User: The target is a polymorphic toxin type 24 domain-containing protein from Streptomyces, possibly just one domain of it, and the binder is an antibody Fv.

Target: MPWCGIDLSSATPHSGRFPNSAKPNEVLVRGKHDGSVTAYAVYDDQGLPIKRVDVDPDSKPHGGVPAPHVLETTRNVNPKTGQTFLTWKKMPRPARPDELPQ

Starting Fv: VH: EVQLVESGAEVKKPGASVKVSCKASGYTFTSRFMHWVRQAPGQRLEWMGWINPGFGNAKYSQKFQDRVTITRDTSASTAYMELSSLRSEDTAIYYCARFPGTEYGSSSSSDDDTRSYWGQGTLVTVSS VL: QSALTQPASVSGSPGQSITISCTGTSSYLGDDYAISWFQQHPGKAPKLMLYDASKRPSGVSSRFSGSKSGNTASLTISGLQAEDEADYYCSSNRIMGPHVFGGGTKLTVL

Predicted complex (target, then binder):
Amino acid sequence: MPWCGIDLSSATPHSGRFPNSAKPNEVLVRGKHDGSVTAYAVYDDQGLPIKRVDVDPDSKPHGGVPAPHVLETTRNVNPKTGQTFLTWKKMPRPARPDELPQ
Amino acid sequence: EVQLVESGAEVKKPGASVKVSCKASGYTFTSRFMHWVRQAPGQRLEWMGWINPGFGNAKYSQKFQDRVTITRDTSASTAYMELSSLRSEDTAIYYCARFPGTEYGSSSSSDDDTRSYWGQGTLVTVSS
Amino acid sequence: QSALTQPASVSGSPGQSITISCTGTSSYLGDDYAISWFQQHPGKAPKLMLYDASKRPSGVSSRFSGSKSGNTASLTISGLQAEDEADYYCSSNRIMGPHVFGGGTKLTVL
Repeated sequence: MPWCGIDLSSATPHSGRFPNSAKPNEVLVRGKHDGSVTAYAVYDDQGLPIKRVDVDPDSKPHGGVPAPHVLETTRNVNPKTGQTFLTWKKMPRPARPDELPQ
Repeated sequence: EVQLVESGAEVKKPGASVKVSCKASGYTFTSRFMHWVRQAPGQRLEWMGWINPGFGNAKYSQKFQDRVTITRDTSASTAYMELSSLRSEDTAIYYCARFPGTEYGSSSSSDDDTRSYWGQGTLVTVSS
Repeated sequence: QSALTQPASVSGSPGQSITISCTGTSSYLGDDYAISWFQQHPGKAPKLMLYDASKRPSGVSSRFSGSKSGNTASLTISGLQAEDEADYYCSSNRIMGPHVFGGGTKLTVL
């Protein structure tokens, strides 16, 4: 039976807080010793984070939204320098089925 | 207390299928992968696959992927392993197992999160 | 074809230290892989002795220690006791990936 979801089997393992930058198009994954995923972070083609998905249903809710949930960034541009910087949205959303590990 | 209780021993003929069950208790069934490991008499441990009981997806050993199906029933807190097209060399003890639930690079949050738990094993005998 | 190679047997006397090796390719023992060690007495289910190469589960004696360097993981048992006589398996896995067992090592305590 085909399963809808993200394939994380080749994602780079990471310990601790996800960094504010990574390699372009990188997916970093935190997991448990049983092989399961706790959370993962997706980075754009400039190495800036797009989202963090908290997968473990035992994770604490964020803003009243239980895991699995997604924290997303908003891109902003400094009008003086043209530099891109990010802000994490305050409210998470429930994860979609295609955002859960397969 | 975490417990994994497997179904009873089975005797099968070559070409048949077997389905072994593993009922879990003492923890949230959907919070940890369930693994299946077999051991033929006098032989090494062989990993067969795991299932994510929450999502229901599974991954199989390349050796078994054409003949094994791992499923679960979350309302019964039970995992299943079905092996088809049995041969005499499939005679083995089949274990379900739950491995540690601690996150890589972090300290354990409880003693039960650092331990493995195994079913008692199910002997499957394949003979003509 | 075993992706993880262990010696078939090792032996030691009570009170000695012994080391069991587990060797693989970077595809099984590289930095992205978690290494575990299991002890198995005859007729019993395996027991996890070490996870993440060197961490002991609750209730496992501090006589058991482990390390990983390059493509080799090692289990060391200090203060060898008669009850340590058993089969020992290393294993490797990656998040959302397959799990692999080594061929096993029979430890004899003389």

Where is the site?

Expert: It spans target V29 to T38, two strand segments and their connecting loop, plus neighboring loops. Numbering is sequential along each chain, and residues without VH or VL belong to the target. All structures and binding effects are computed estimates, untested by experiment. Each design modifies the template, the best so far.

User: What does VH F33Y/P100K/E103S do?

Expert: It gives a much poorer predicted binder. VH E103 forms a salt bridge with R30 and a hydrogen bond to T38, and the shorter, uncharged serine makes neither. That probably costs more than the other swaps, which preserve their backbone bonds to D34.

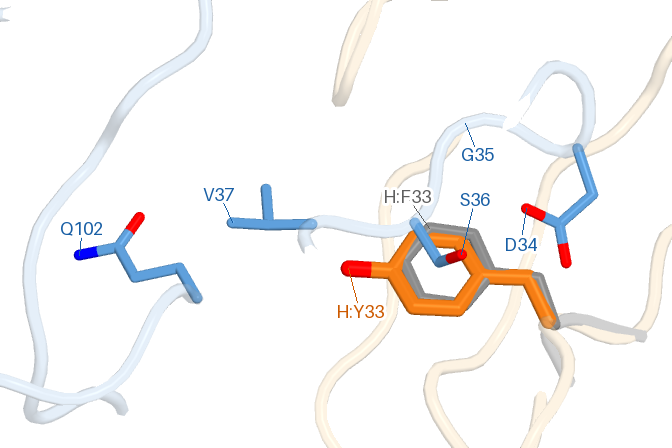
VH F33Y near target D34, G35 and S36, with the old side chain gray, the new one orange and target residues blue. Each close-up shows one of several predicted models, with close polar atoms joined by dashes; the description keeps to bonds found in a majority of the models.

User: And VH F33R/G101Q with VL D52Q/R94M?

Expert: Predicted affinity drops sharply, and the model cannot place the antibody reliably. In the template, VL R94 hydrogen-bonds to the backbone of S9, S10 and A11, which methionine's side chain cannot do. Arginine may also fit poorly where VH F33 lies against D34 to S36.

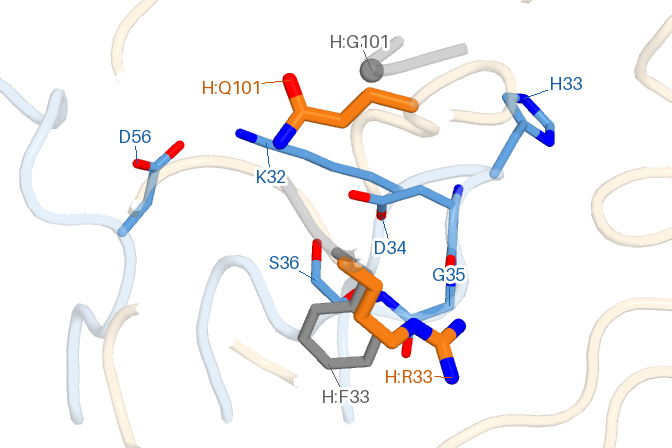
VH F33R/G101Q overlaid on the template's pose, near target K32 to S36.

User: What about VH R32N/G54A/T102G?

Expert: This is a better predicted binder and becomes the template. VH R32 sits near the likewise positive K32, whereas asparagine removes that repulsion and hydrogen-bonds to D34. VH A54 adds packing on P57, and VH G102 keeps the backbone bond to H33. VH S31 also gains bonds to K32 and D58. Any of these may contribute.

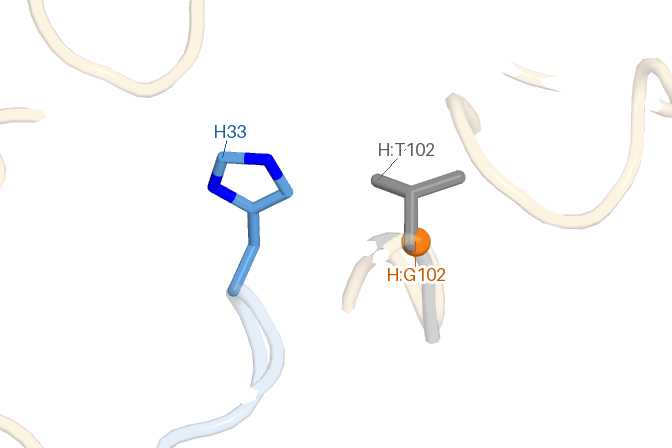
VH T102G beside target H33.

User: How does VH S31Q/G105S with VL I95E fare?

Expert: It is far less likely to bind, by the model, and has no dependable pose. VL I95 rests on V29, G31 and V37, a nonpolar patch where burying a charge is probably costly. Glutamine may also disturb the bond from VH S31 to D58.

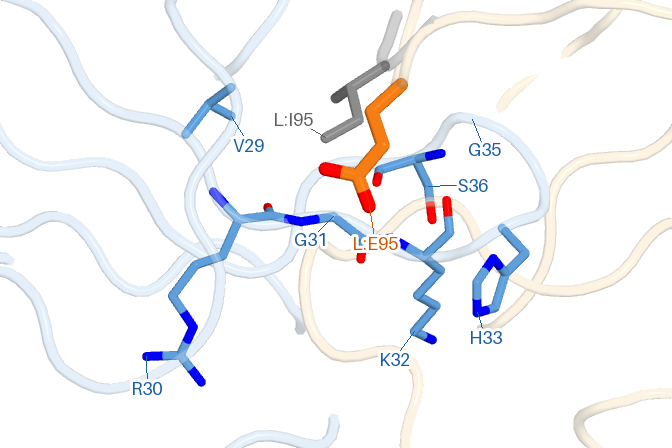
VL I95E overlaid on the template's pose, near target V29, G31 and G35.

User: What happens with VH N32R/Y104V and VL M96R?

Expert: Predicted affinity decreases steeply, leaving the pose uncertain. Arginine at VH 32 presumably restores the repulsion with K32. Another replaces VL M96, which nestles against V37, P101 and Q102, while valine removes the VH Y104 ring from G31 to H33. Their effects cannot be separated here.

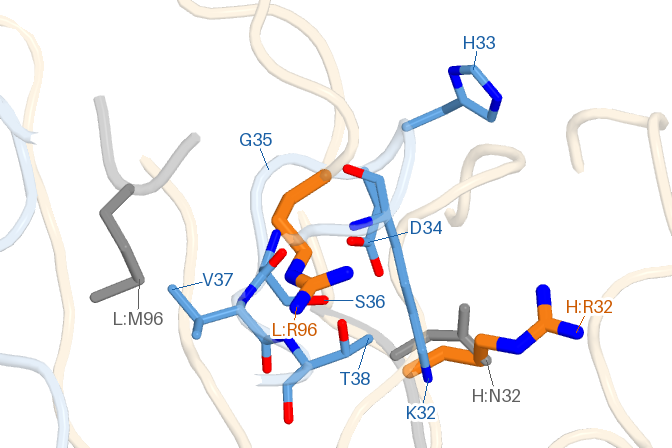
VL M96R and VH N32R overlaid on the template's pose, near target K32 to T38.

User: And VL N93R/I95Q/M96F?

Expert: The result is a much poorer predicted binder. Although VL R93 gains a bond to the H33 backbone, VL Q95 leaves the valine patch for P13. VL F96 reaches L8, V29 and V37 but loses the backbone bond to G35, suggesting that the loop sits less well.

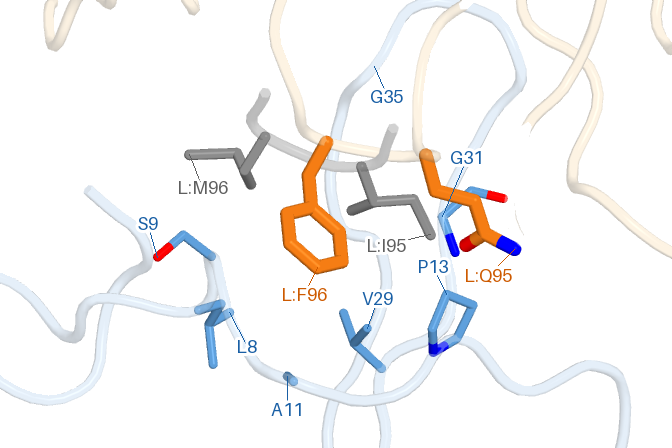
VL I95Q/M96F near target L8, P13, V29 and G35.

User: What comes of VH G101D/Y104G with VL Y51P?

Expert: By the model, binding is far less likely, with no clear placement. VH Y104 and VL Y51 both lie against H33, so losing both rings probably strips away its support. Proline may also distort the framework.

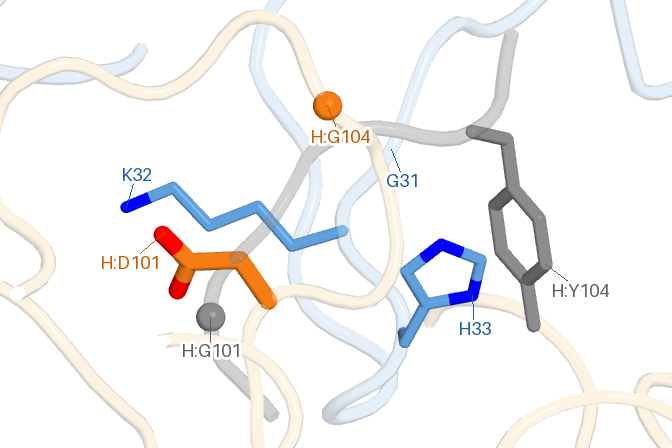
VH G101D/Y104G overlaid on the template's pose, near target G31, K32 and H33.

User: How about VH W50S with VL D52N/M96T?

Expert: Predicted affinity falls heavily, and the pose is unresolved. Branched, polar threonine may not suit the place of VL M96 beside V37, and VL D52 loses its charge next to H33. VH W50 only grazes Q102, so contacts say little about that swap.

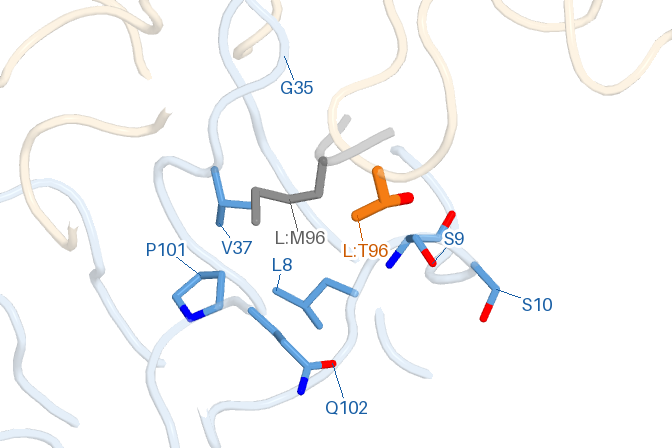
VL M96T overlaid on the template's pose, near target G35, V37 and P101.

User: What does VH F55Y/G102S with VL Y51F do?

Expert: Predicted affinity is about unchanged, so the template stays. The VH Y55 hydroxyl bonds to the V55 backbone, but packing on W3, V55, P57 and P68 is lost. VH S102 adds hydrogen bonding to H33, and VL F51 still leans on that histidine. Gains and losses may cancel.

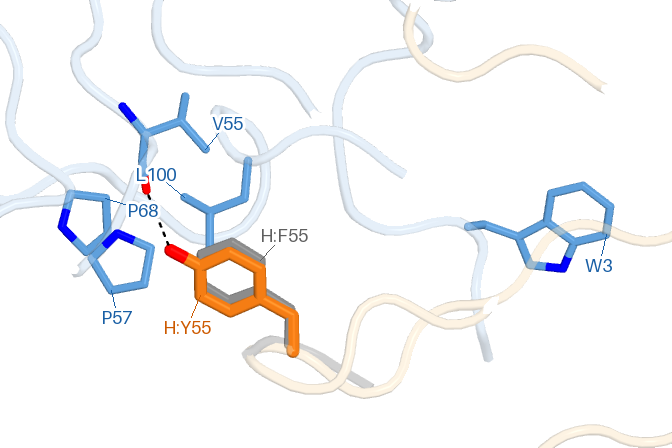
VH F55Y near target W3, V55, P57, P68 and L100.

User: And VH G101D/G102H/Y104S?

Expert: This design is much less likely to bind, by the model, which finds no convincing pose. The template's loop pairs backbone to backbone with G31 and H33. Replacing both glycines may crowd that pairing, while serine offers little of the packing of VH Y104.

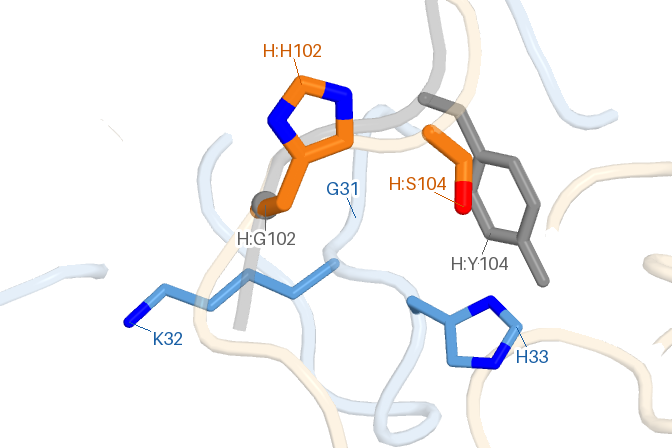
VH G102H/Y104S near target G31, K32 and H33.

User: What about VH S31Q/F99V with VL R94K?

Expert: It is a far poorer predicted binder, with an unreliable pose. Lysine keeps the charge of VL R94 but lacks the branched tip suited to bridging the S9 and A11 backbone. The packing of VH F99 on D34 and the bond from VH S31 to D58 may suffer too.

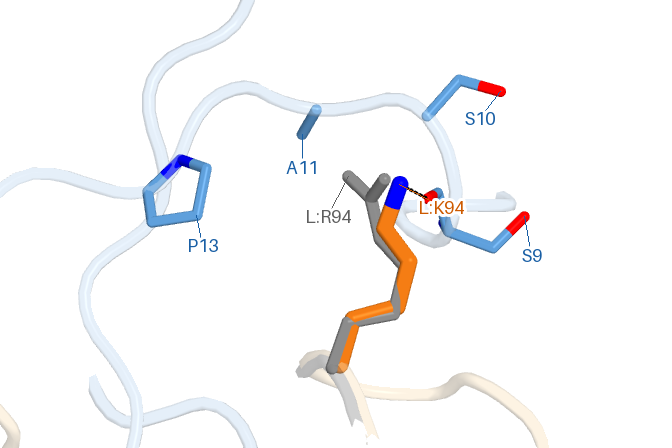
VL R94K near target S9, S10, A11 and P13.

User: How does VH F33N/Y104V with VL M96A fare?

Expert: Predicted affinity increases, making this the template. VH N33 adds a hydrogen bond to the D34 backbone that phenylalanine's ring cannot form. VH V104 retains the G31 backbone bond and packing on K32 and H33, so its earlier poor showing probably reflects the accompanying arginines. VL A96 trades contact with V37, P101 and Q102 for L8, keeping its G35 bond. VL N93 also bonds to the H33 backbone. No swap can be credited alone.

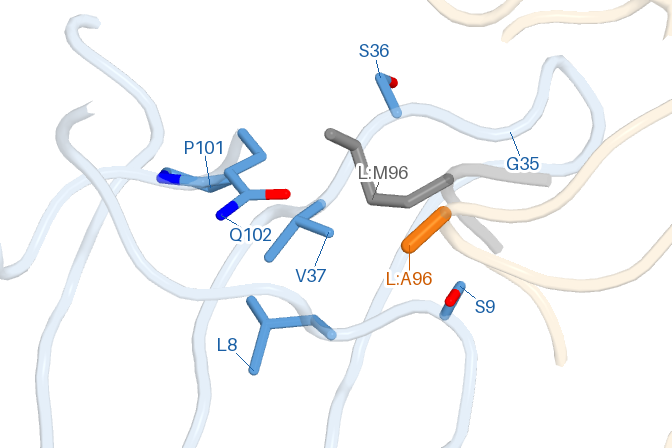
VL M96A near target L8, G35 and V37.

User: And VH F55Y/F99M with VL R94Y?

Expert: Binding becomes far less likely, by the model, and no pose is trustworthy. Tyrosine at VH 55 appears tolerated in an earlier design, so suspicion falls on losing the VL R94 bonds to S9 and A11, or the VH F99 ring against D34.

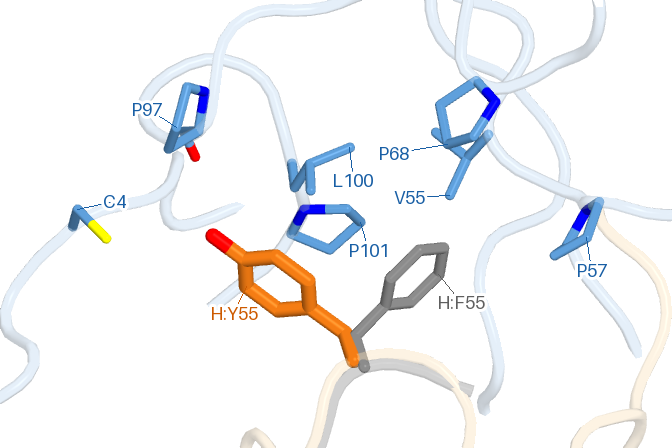
VH F55Y overlaid on the template's pose, near target V55, P57 and P68.

User: What happens with VH N57D/G102L and VL I95H?

Expert: A large decrease in predicted affinity follows, without a settled pose. VH N57 bonds to the backbone of P101 and Q102, where aspartate may be repelled by the chain's terminal carboxylate. Leucine could crowd H33, and histidine probably suits V29 and V37 less than isoleucine does.

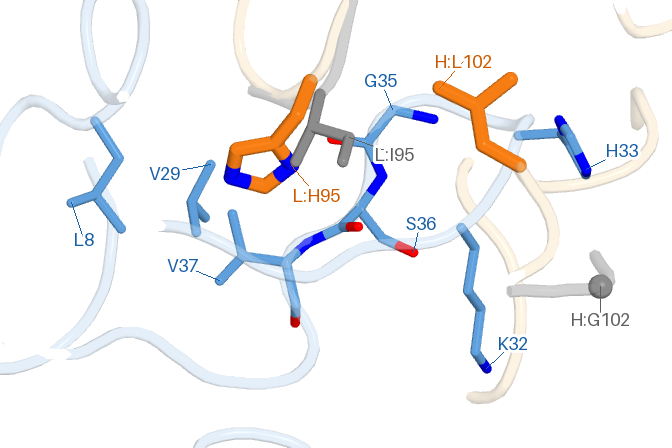
VL I95H and VH G102L overlaid on the template's pose, near target V29, H33 and V37.

User: How about VH F55Y/A58T with VL D32G/A34F?

Expert: It is a better predicted binder and replaces the template. VH Y55 bonds to the V55 backbone and still packs on V55 and P68, though no longer on P57 or L100. VH T58 just brushes Q102, VL G32 gives up most contact with P13, and VL F34 makes no lasting target contact. The contacts explain the gain only partly.

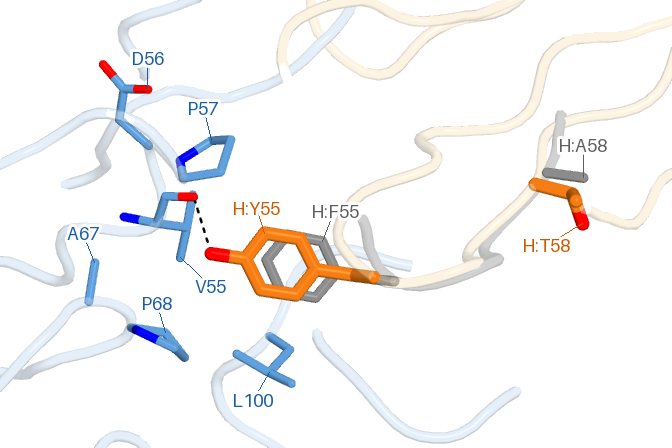
VH F55Y/A58T near target V55, P57 and P68.

User: Which design is best overall?

Expert: That one, a far better predicted binder than the start, with a confidently modeled interface. It carries VH R32N/F33N/G54A/F55Y/A58T/T102G/Y104V and VL D32G/A34F/M96A.

Sequence: VH: EVQLVESGAEVKKPGASVKVSCKASGYTFTSNNMHWVRQAPGQRLEWMGWINPAYGNTKYSQKFQDRVTITRDTSASTAYMELSSLRSEDTAIYYCARFPGGEVGSSSSSDDDTRSYWGQGTLVTVSS VL: QSALTQPASVSGSPGQSITISCTGTSSYLGDGYFISWFQQHPGKAPKLMLYDASKRPSGVSSRFSGSKSGNTASLTISGLQAEDEADYYCSSNRIAGPHVFGGGTKLTVL

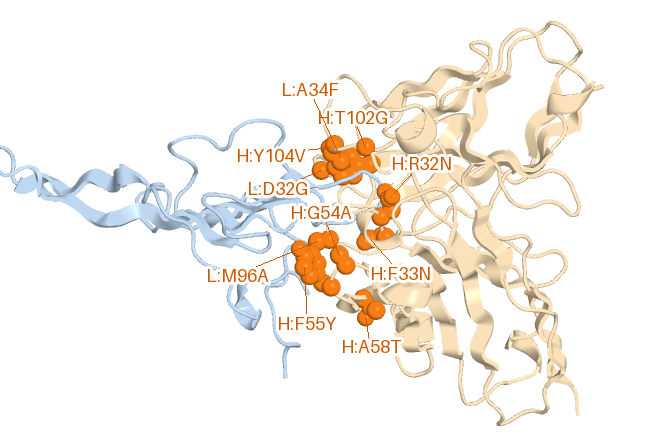
The whole final complex, with the target pale blue, the binder pale orange and side chains differing from the start as orange spheres.

User: What does this target want from a binder?

Expert: The predictions favor backbone pairing with G31, H33, D34 and G35 through VH 104, VH 102, VH 100 and VL 96. That goes with glycine at VH 101, a small residue at VH 102, valine or tyrosine at VH 104, and alanine or methionine at VL 96. Around D34, they favor asparagines at VH 32 and 33, alongside VH H35 and VH F99.

They also favor keeping VH E103 for R30, VL R94 for the S9 and A11 backbone, nonpolar VL I95 for V29 and V37, and VH N57 for the target's tail. Rings suit VH 55 beside V55 and P68, and VL 51 beside H33.

Since swaps come in groups, the cautions are inferences: avoid positive charge near K32, bulk at VH 101 and 102, and polar or charged side chains at VL 95 and 96.